Client: The target is a winged helix-turn-helix domain-containing protein from Leuconostoc lactis: MRSTEVLHLSQKEYALLSIFIQHPQKVLTYAVLLRNIWGTHLLQGQNDTLRVTVAHLRRKIGTNAGQQYIGTDVGVGYRWLSPVIMHALLEQ

The starting nanobody is: QVQLQESGGGLVQPGGSLRLSCAASGSISDGDVVGWYRQAPGKQREPVAISLGRSALIYAEPVKGRFTISRDNAQNKVYLQMNSLKPEDTAVYYCWLANYRTFSNSWGQGTQVTVSS

Here is the predicted structure of the unmutated complex.
Amino acid sequence: MRSTEVLHLSQKEYALLSIFIQHPQKVLTYAVLLRNIWGTHLLQGQNDTLRVTVAHLRRKIGTNAGQQYIGTDVGVGYRWLSPVIMHALLEQ
Amino acid sequence: QVQLQESGGGLVQPGGSLRLSCAASGSISDGDVVGWYRQAPGKQREPVAISLGRSALIYAEPVKGRFTISRDNAQNKVYLQMNSLKPEDTAVYYCWLANYRTFSNSWGQGTQVTVSS
């Protein structure tokens, strides 16, 4: 009970976290995330909103042993990383 | 694969309380993500409480201040204490665990919670 922190996430940050933790290692494309979180499909300009929301979520949830929970797949989307996967990626 | 079994659901009047328990067939590690989801009839399954490792608890807005997720890794159990229950909390509640090392996701079979006068 002690030392456990309740994080205060916005509605969109909460929705993002929920999707990521259910699909570990899966690259979730910009379009998939926008559709599932904002209910829009392939709208230009919404990528900036997604990027900002991911940045805020990253800041709030912190890191796992110095590694980010959320990885960026440049030009494609984002994915949820685990310590095992992060370790394997760092050793390559 | 860890198997999950929920218990503690039932019929309760508005304003009442229930404590859901989730028994895991294997070890729950400090780094595992555990949570509770719910699904009302005709609606999509939605997250209500998430424990991100042992350090962070995250709640859906409608349940903040009323629901408390907790875990007992030594007993391989996850709990959801639900207070001040409302009719809109009526749903099947599912325990969920994501193994931090293997990425395995496990879902329980669900337990019905019905809040009605």

Consultant: All structures and outcomes here come from computer predictions of the interface, with nothing measured.

Client: Numbering each chain sequentially, what happens when the first step swaps the binder's tyrosine 59 to threonine?

Consultant: It is predicted to bind more weakly. Tyr59, in CDR2, rests against the target's Val6. The threonine variant cannot be placed reliably on the target, so lost packing is only a possible cause. The starting design remains the running best.

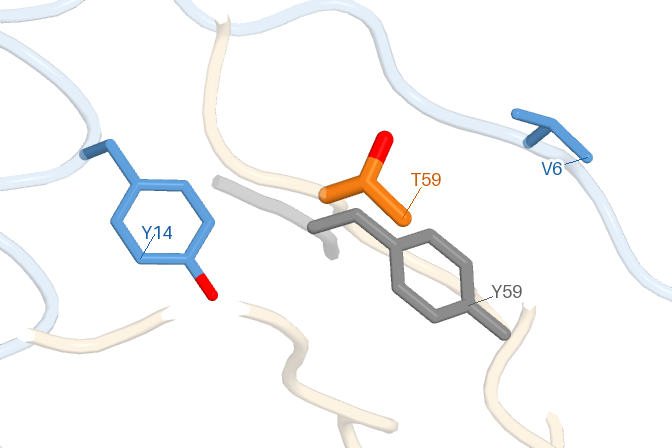
Tyrosine 59 to threonine, with the old side chain gray, the new one orange, and the target's Val6 and Tyr14 blue. Dashes in these pictures mark polar contacts in a single prediction; the discussion ignores those that don't recur across predictions.

Client: What about alanine 56 to lysine, also in CDR2?

Consultant: The calculation strongly favors it. Alanine touches only the target's Leu7. Lysine keeps that contact, reaches Ile61, and hydrogen-bonds to the target backbone at Ile61 and Thr63. Its long stem and amine tip probably suit this mix of nonpolar surface and backbone oxygens. Although the binder's Arg54 loses a backbone hydrogen bond to the target's Thr4, Lys56 joins the running best.

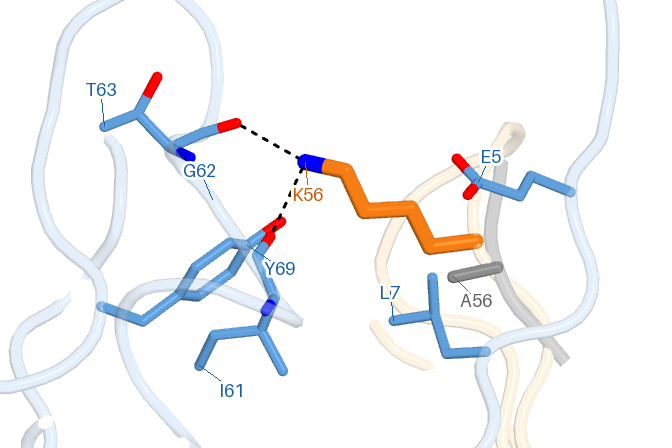
Alanine 56 to lysine, with target residues including Leu7, Ile61 and Thr63.

Client: And tyrosine 100 to isoleucine, in CDR3?

Consultant: That swap is predicted to impair binding, so Tyr100 stays. Both residues lie against the target's Pro83, but with isoleucine the backbone hydrogen bond to the target's Ser82 disappears, and the binder's Leu57 leaves the target's Thr4. Branching close to the backbone may shift the loop.

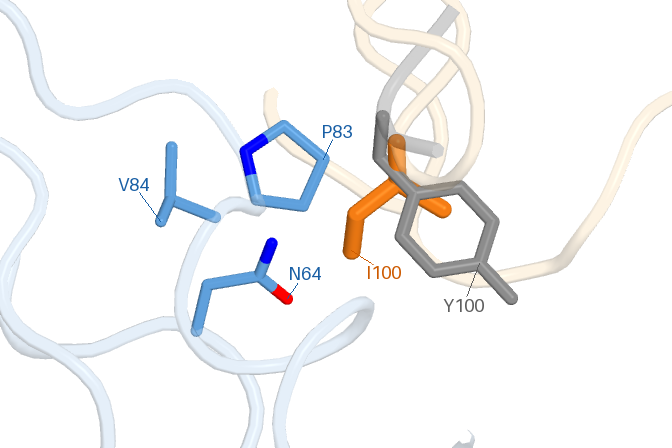
Tyrosine 100 to isoleucine, with the target's Asn64, Pro83 and Val84.

Client: How does phenylalanine 103 to serine fare in that loop?

Consultant: Predicted binding is about the same. The ring's contacts with the target's Gln25 and Ser82 give way to a hydrogen bond with Ser82, which may compensate. The running best keeps Phe103.

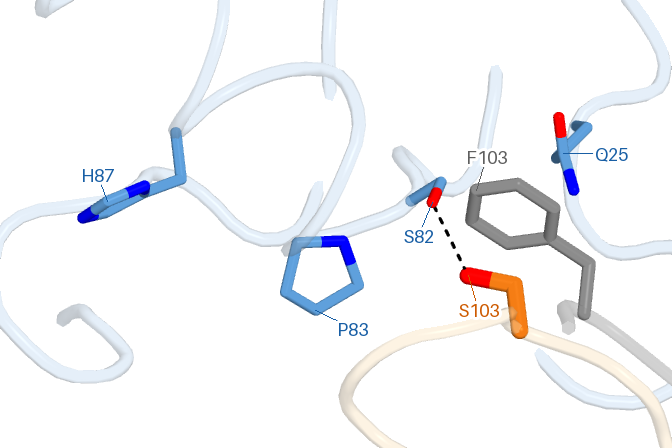
Phenylalanine 103 to serine, with the target's Gln25, Ser82, Pro83 and His87.

Client: Back in CDR2, what does serine 55 to threonine do?

Consultant: It is predicted to bind more tightly and becomes the running best. Either residue forms a backbone-to-backbone hydrogen bond with the target's Glu5. Elsewhere, the binder's framework Tyr37 gains a hydrogen bond to the target's Gln22. The added methyl may steady the local backbone, though its own contacts show no difference.

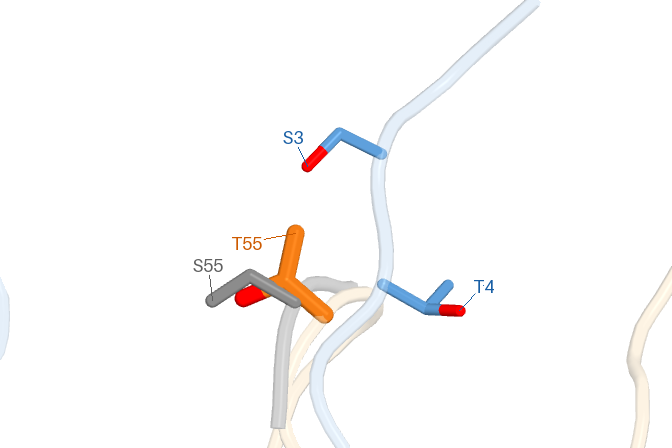
Serine 55 to threonine, with the target's Ser3 and Thr4.

Client: Then threonine 55 to alanine?

Consultant: This is disfavored by the calculation, and Thr55 stays. The backbone bond to the target's Glu5 survives, so the contacts don't explain the drop. Threonine's hydroxyl or shape may matter.

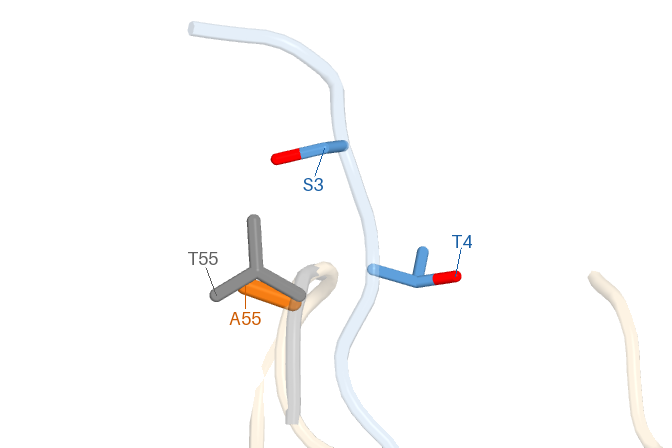
Threonine 55 to alanine, with the target's Ser3 and Thr4.

Client: What comes of arginine 101 to proline, in CDR3?

Consultant: Weaker binding is predicted, so Arg101 remains. Neither residue touches the target consistently at this step. Proline restricts the backbone and removes its amide hydrogen, so the cost may lie in loop shape.

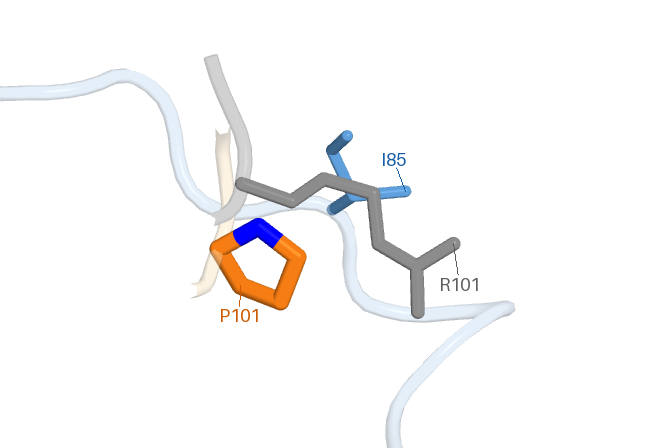
Arginine 101 to proline, with the target's Ile85.

Client: And threonine 55 to isoleucine?

Consultant: It is predicted to bind far more weakly and is dropped. The backbone bond to the target's Glu5 persists, but the target's Arg2 loses both its salt bridge with the binder's Asp30 and its contact with the binder's Arg54. Isoleucine branches as threonine does, so branching alone seems insufficient. The variants together suggest a preference for a small, hydroxyl-bearing side chain.

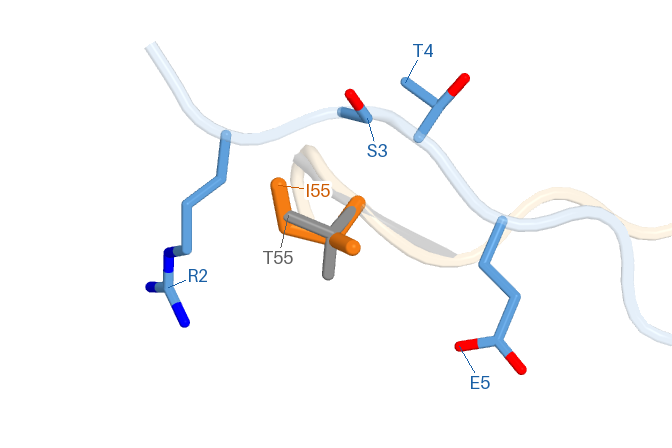
Threonine 55 to isoleucine, with the target's Arg2, Ser3, Thr4 and Glu5.

Client: What about leucine 52 to lysine, in CDR2?

Consultant: The calculation strongly disfavors it, and Leu52 stays. Leucine nestles among the target's Ile61, Tyr69 and Trp80. A charge probably suits that nonpolar patch poorly, but the variant has no trustworthy modelled placement from which to read contacts.

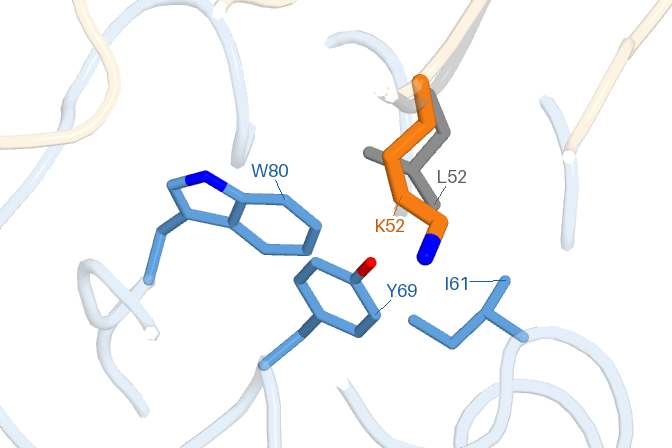
Leucine 52 to lysine, overlaid on the earlier design's pose, with the target's Ile61, Tyr69 and Trp80.

Client: How does phenylalanine 103 to tyrosine compare?

Consultant: It is predicted to impair binding, so Phe103 is retained. The ring still meets the target's Pro24, Gln25 and Ser82 but loses Ile85, and the binder's Tyr37 loses its hydrogen bond to the target's Gln22. Since serine is tolerated in an earlier step, the trouble may be fitting a hydroxyl onto the end of a large ring.

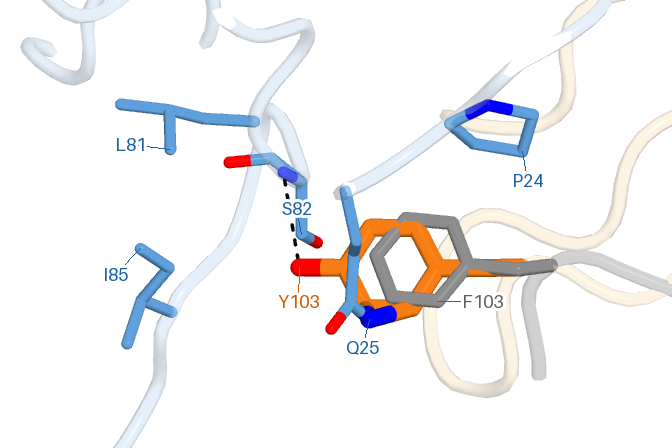
Phenylalanine 103 to tyrosine, with target residues including Pro24, Gln25, Ser82 and Ile85.

Client: And isoleucine 50 to leucine, in CDR2?

Consultant: The calculation has no clear preference, so Ile50 stays. Leucine keeps the contact with the target's Ile21 and gives up the one with Tyr14, which apparently contributes little.

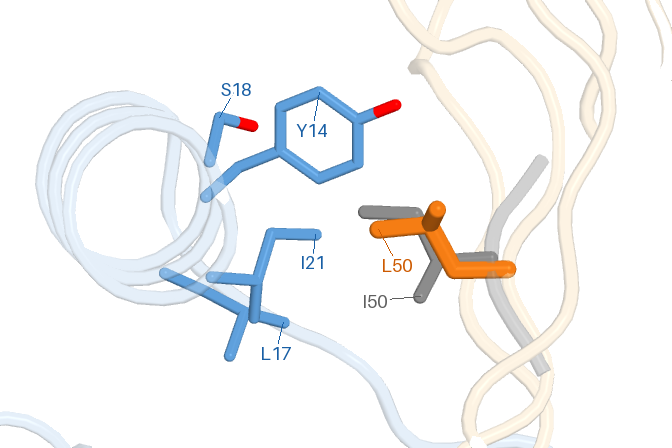
Isoleucine 50 to leucine, with the target's Tyr14, Leu17, Ser18 and Ile21.

Client: What does alanine 98 to leucine do in CDR3?

Consultant: This swap is predicted to improve binding, and Leu98 enters the running best. Alanine has no lasting contact, whereas leucine just grazes the target's Ile21, Pro24 and Trp80. Meanwhile, the binder's Ile50 loses touch with the target's Tyr14. Leucine may fill a nonpolar gap, but such faint contacts make that explanation tentative.

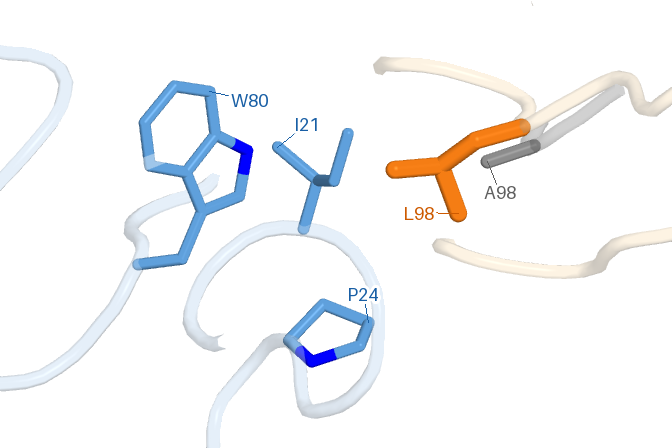
Alanine 98 to leucine, with the target's Ile21, Pro24 and Trp80.

Client: What about tyrosine 59 to phenylalanine?

Consultant: Predicted binding hardly changes, and Tyr59 stays. Either ring leans on the target's Val6. Taken with the threonine result, this suggests that the ring matters more than its hydroxyl.

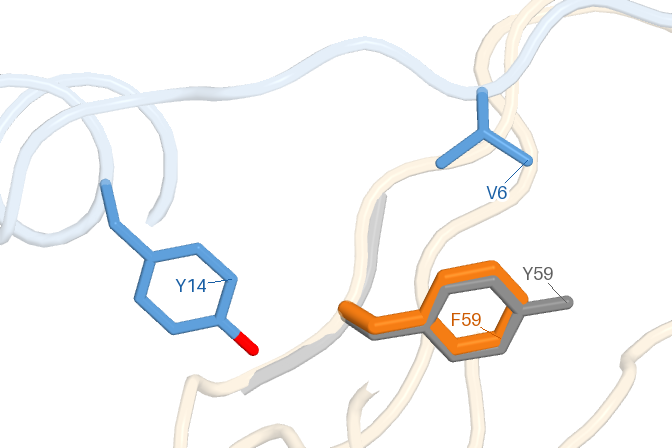
Tyrosine 59 to phenylalanine, with the target's Val6 and Tyr14.

Client: And leucine 52 to tyrosine?

Consultant: Much weaker binding is predicted, so Leu52 remains. Tyrosine keeps the target's Ile61 and Tyr69, adds Leu7 and a hydrogen bond to Ile61's backbone, but loses Trp80. The binder's Pro47 gains contact with the target's Ser18. However, the binder's Lys56 no longer lies against the target's Leu7 and Ile61, and the bond from binder Tyr37 to target Gln22 goes. The larger ring may crowd Lys56, so that its new contacts cost more than they bring.

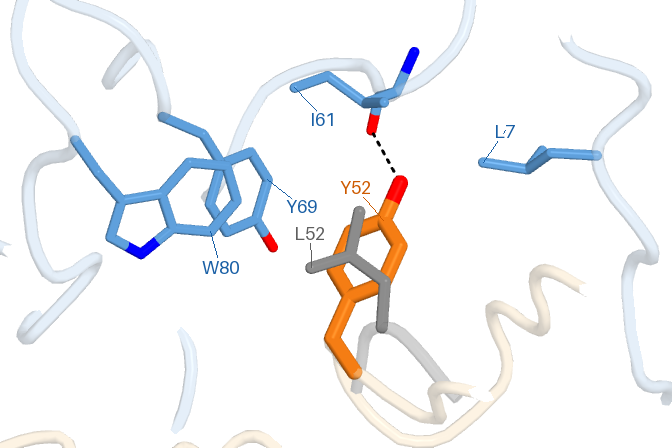
Leucine 52 to tyrosine, with the target's Leu7, Ile61, Tyr69 and Trp80.

Client: How does arginine 101 to glutamine turn out?

Consultant: It is predicted to bind about equally well, and Arg101 is kept. In the current running best, arginine touches the target's Val84 and hydrogen-bonds through its own backbone to the target's Ser82. Glutamine does both. Alongside the proline result, that points to backbone geometry mattering more than charge.

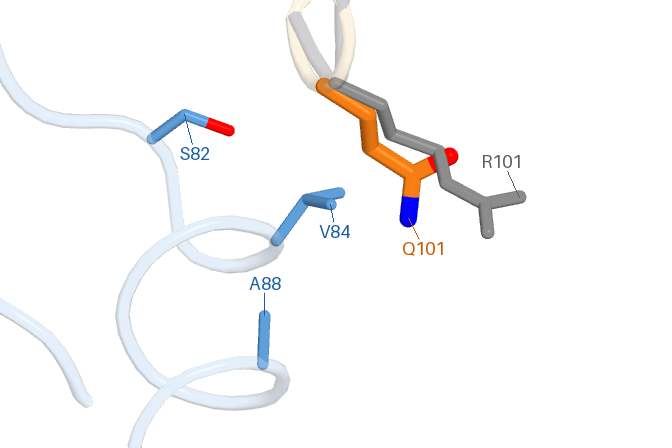
Arginine 101 to glutamine, with the target's Ser82, Val84 and Ala88.

Client: What about arginine 54 to serine, in CDR2?

Consultant: The calculation is essentially indifferent, so Arg54 stays. Arginine touches the target's Arg2, bringing positive charges together. Serine keeps the contact without the charge, which suggests that any repulsion costs little.

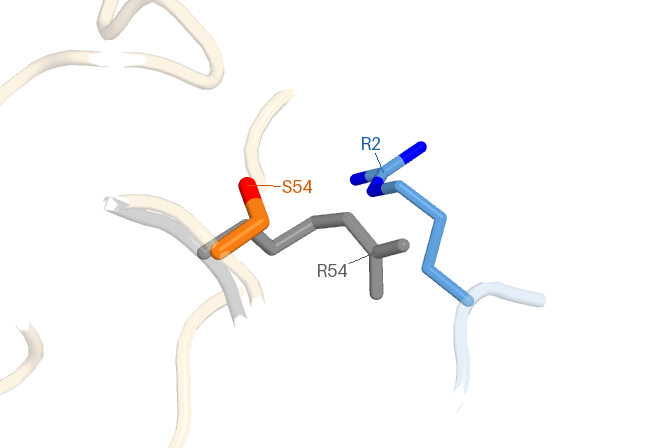
Arginine 54 to serine, with the target's Arg2.

Client: And arginine 54 to tyrosine?

Consultant: Predicted binding is again about level. Tyrosine removes the like charge and touches the target's Thr4 as well as Arg2, while the binder's Ile50 regains the target's Tyr14. These additions bring no clear benefit, and the running best is unchanged.

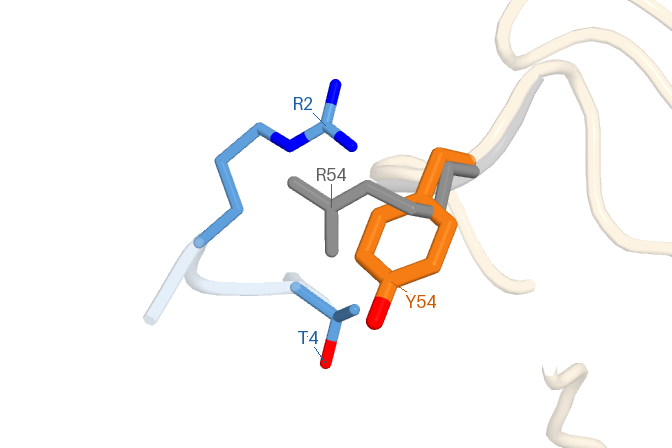
Arginine 54 to tyrosine, with the target's Arg2 and Thr4.

Client: Which design comes out best overall?

Consultant: The one combining alanine 56 to lysine, serine 55 to threonine and alanine 98 to leucine. It is predicted to bind far more tightly than the start, with a confidently modelled interface: QVQLQESGGGLVQPGGSLRLSCAASGSISDGDVVGWYRQAPGKQREPVAISLGRTKLIYAEPVKGRFTISRDNAQNKVYLQMNSLKPEDTAVYYCWLLNYRTFSNSWGQGTQVTVSS

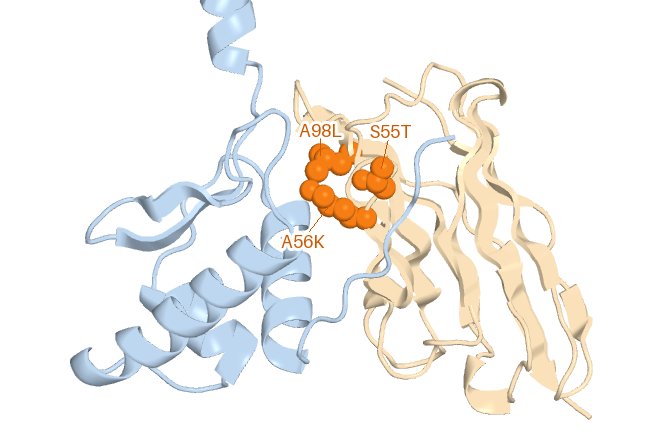
The whole final complex, with the target pale blue, the binder pale orange, and side chains that differ from the start as orange spheres.

Client: What does this target want from a binder?

Consultant: The predictions favor an interface centered on CDR2. The binder's Thr55 and Leu57 pair with the target backbone at Glu5 and Leu7, while its Ile58 covers the target's Leu7, Leu9, Tyr14 and Leu17. Framework residues meet the target's Tyr14 and Gln22, and CDR3 contacts the regions around its Ile21 and Ser82.

Among the binder positions varied, the predictions favor a compact hydrophobic leucine at 52, a small polar threonine at 55, and a lysine at 56 long enough to reach the target backbone. They also favor an aromatic ring at 59, leucine over alanine at 98, and tyrosine over isoleucine at 100. Positions 50 and 54 tolerate the swaps tried, as 101 does glutamine and 103 serine.

They argue most strongly against lysine or tyrosine at 52 and isoleucine at 55, and also against alanine at 55, threonine at 59, proline at 101 and tyrosine at 103.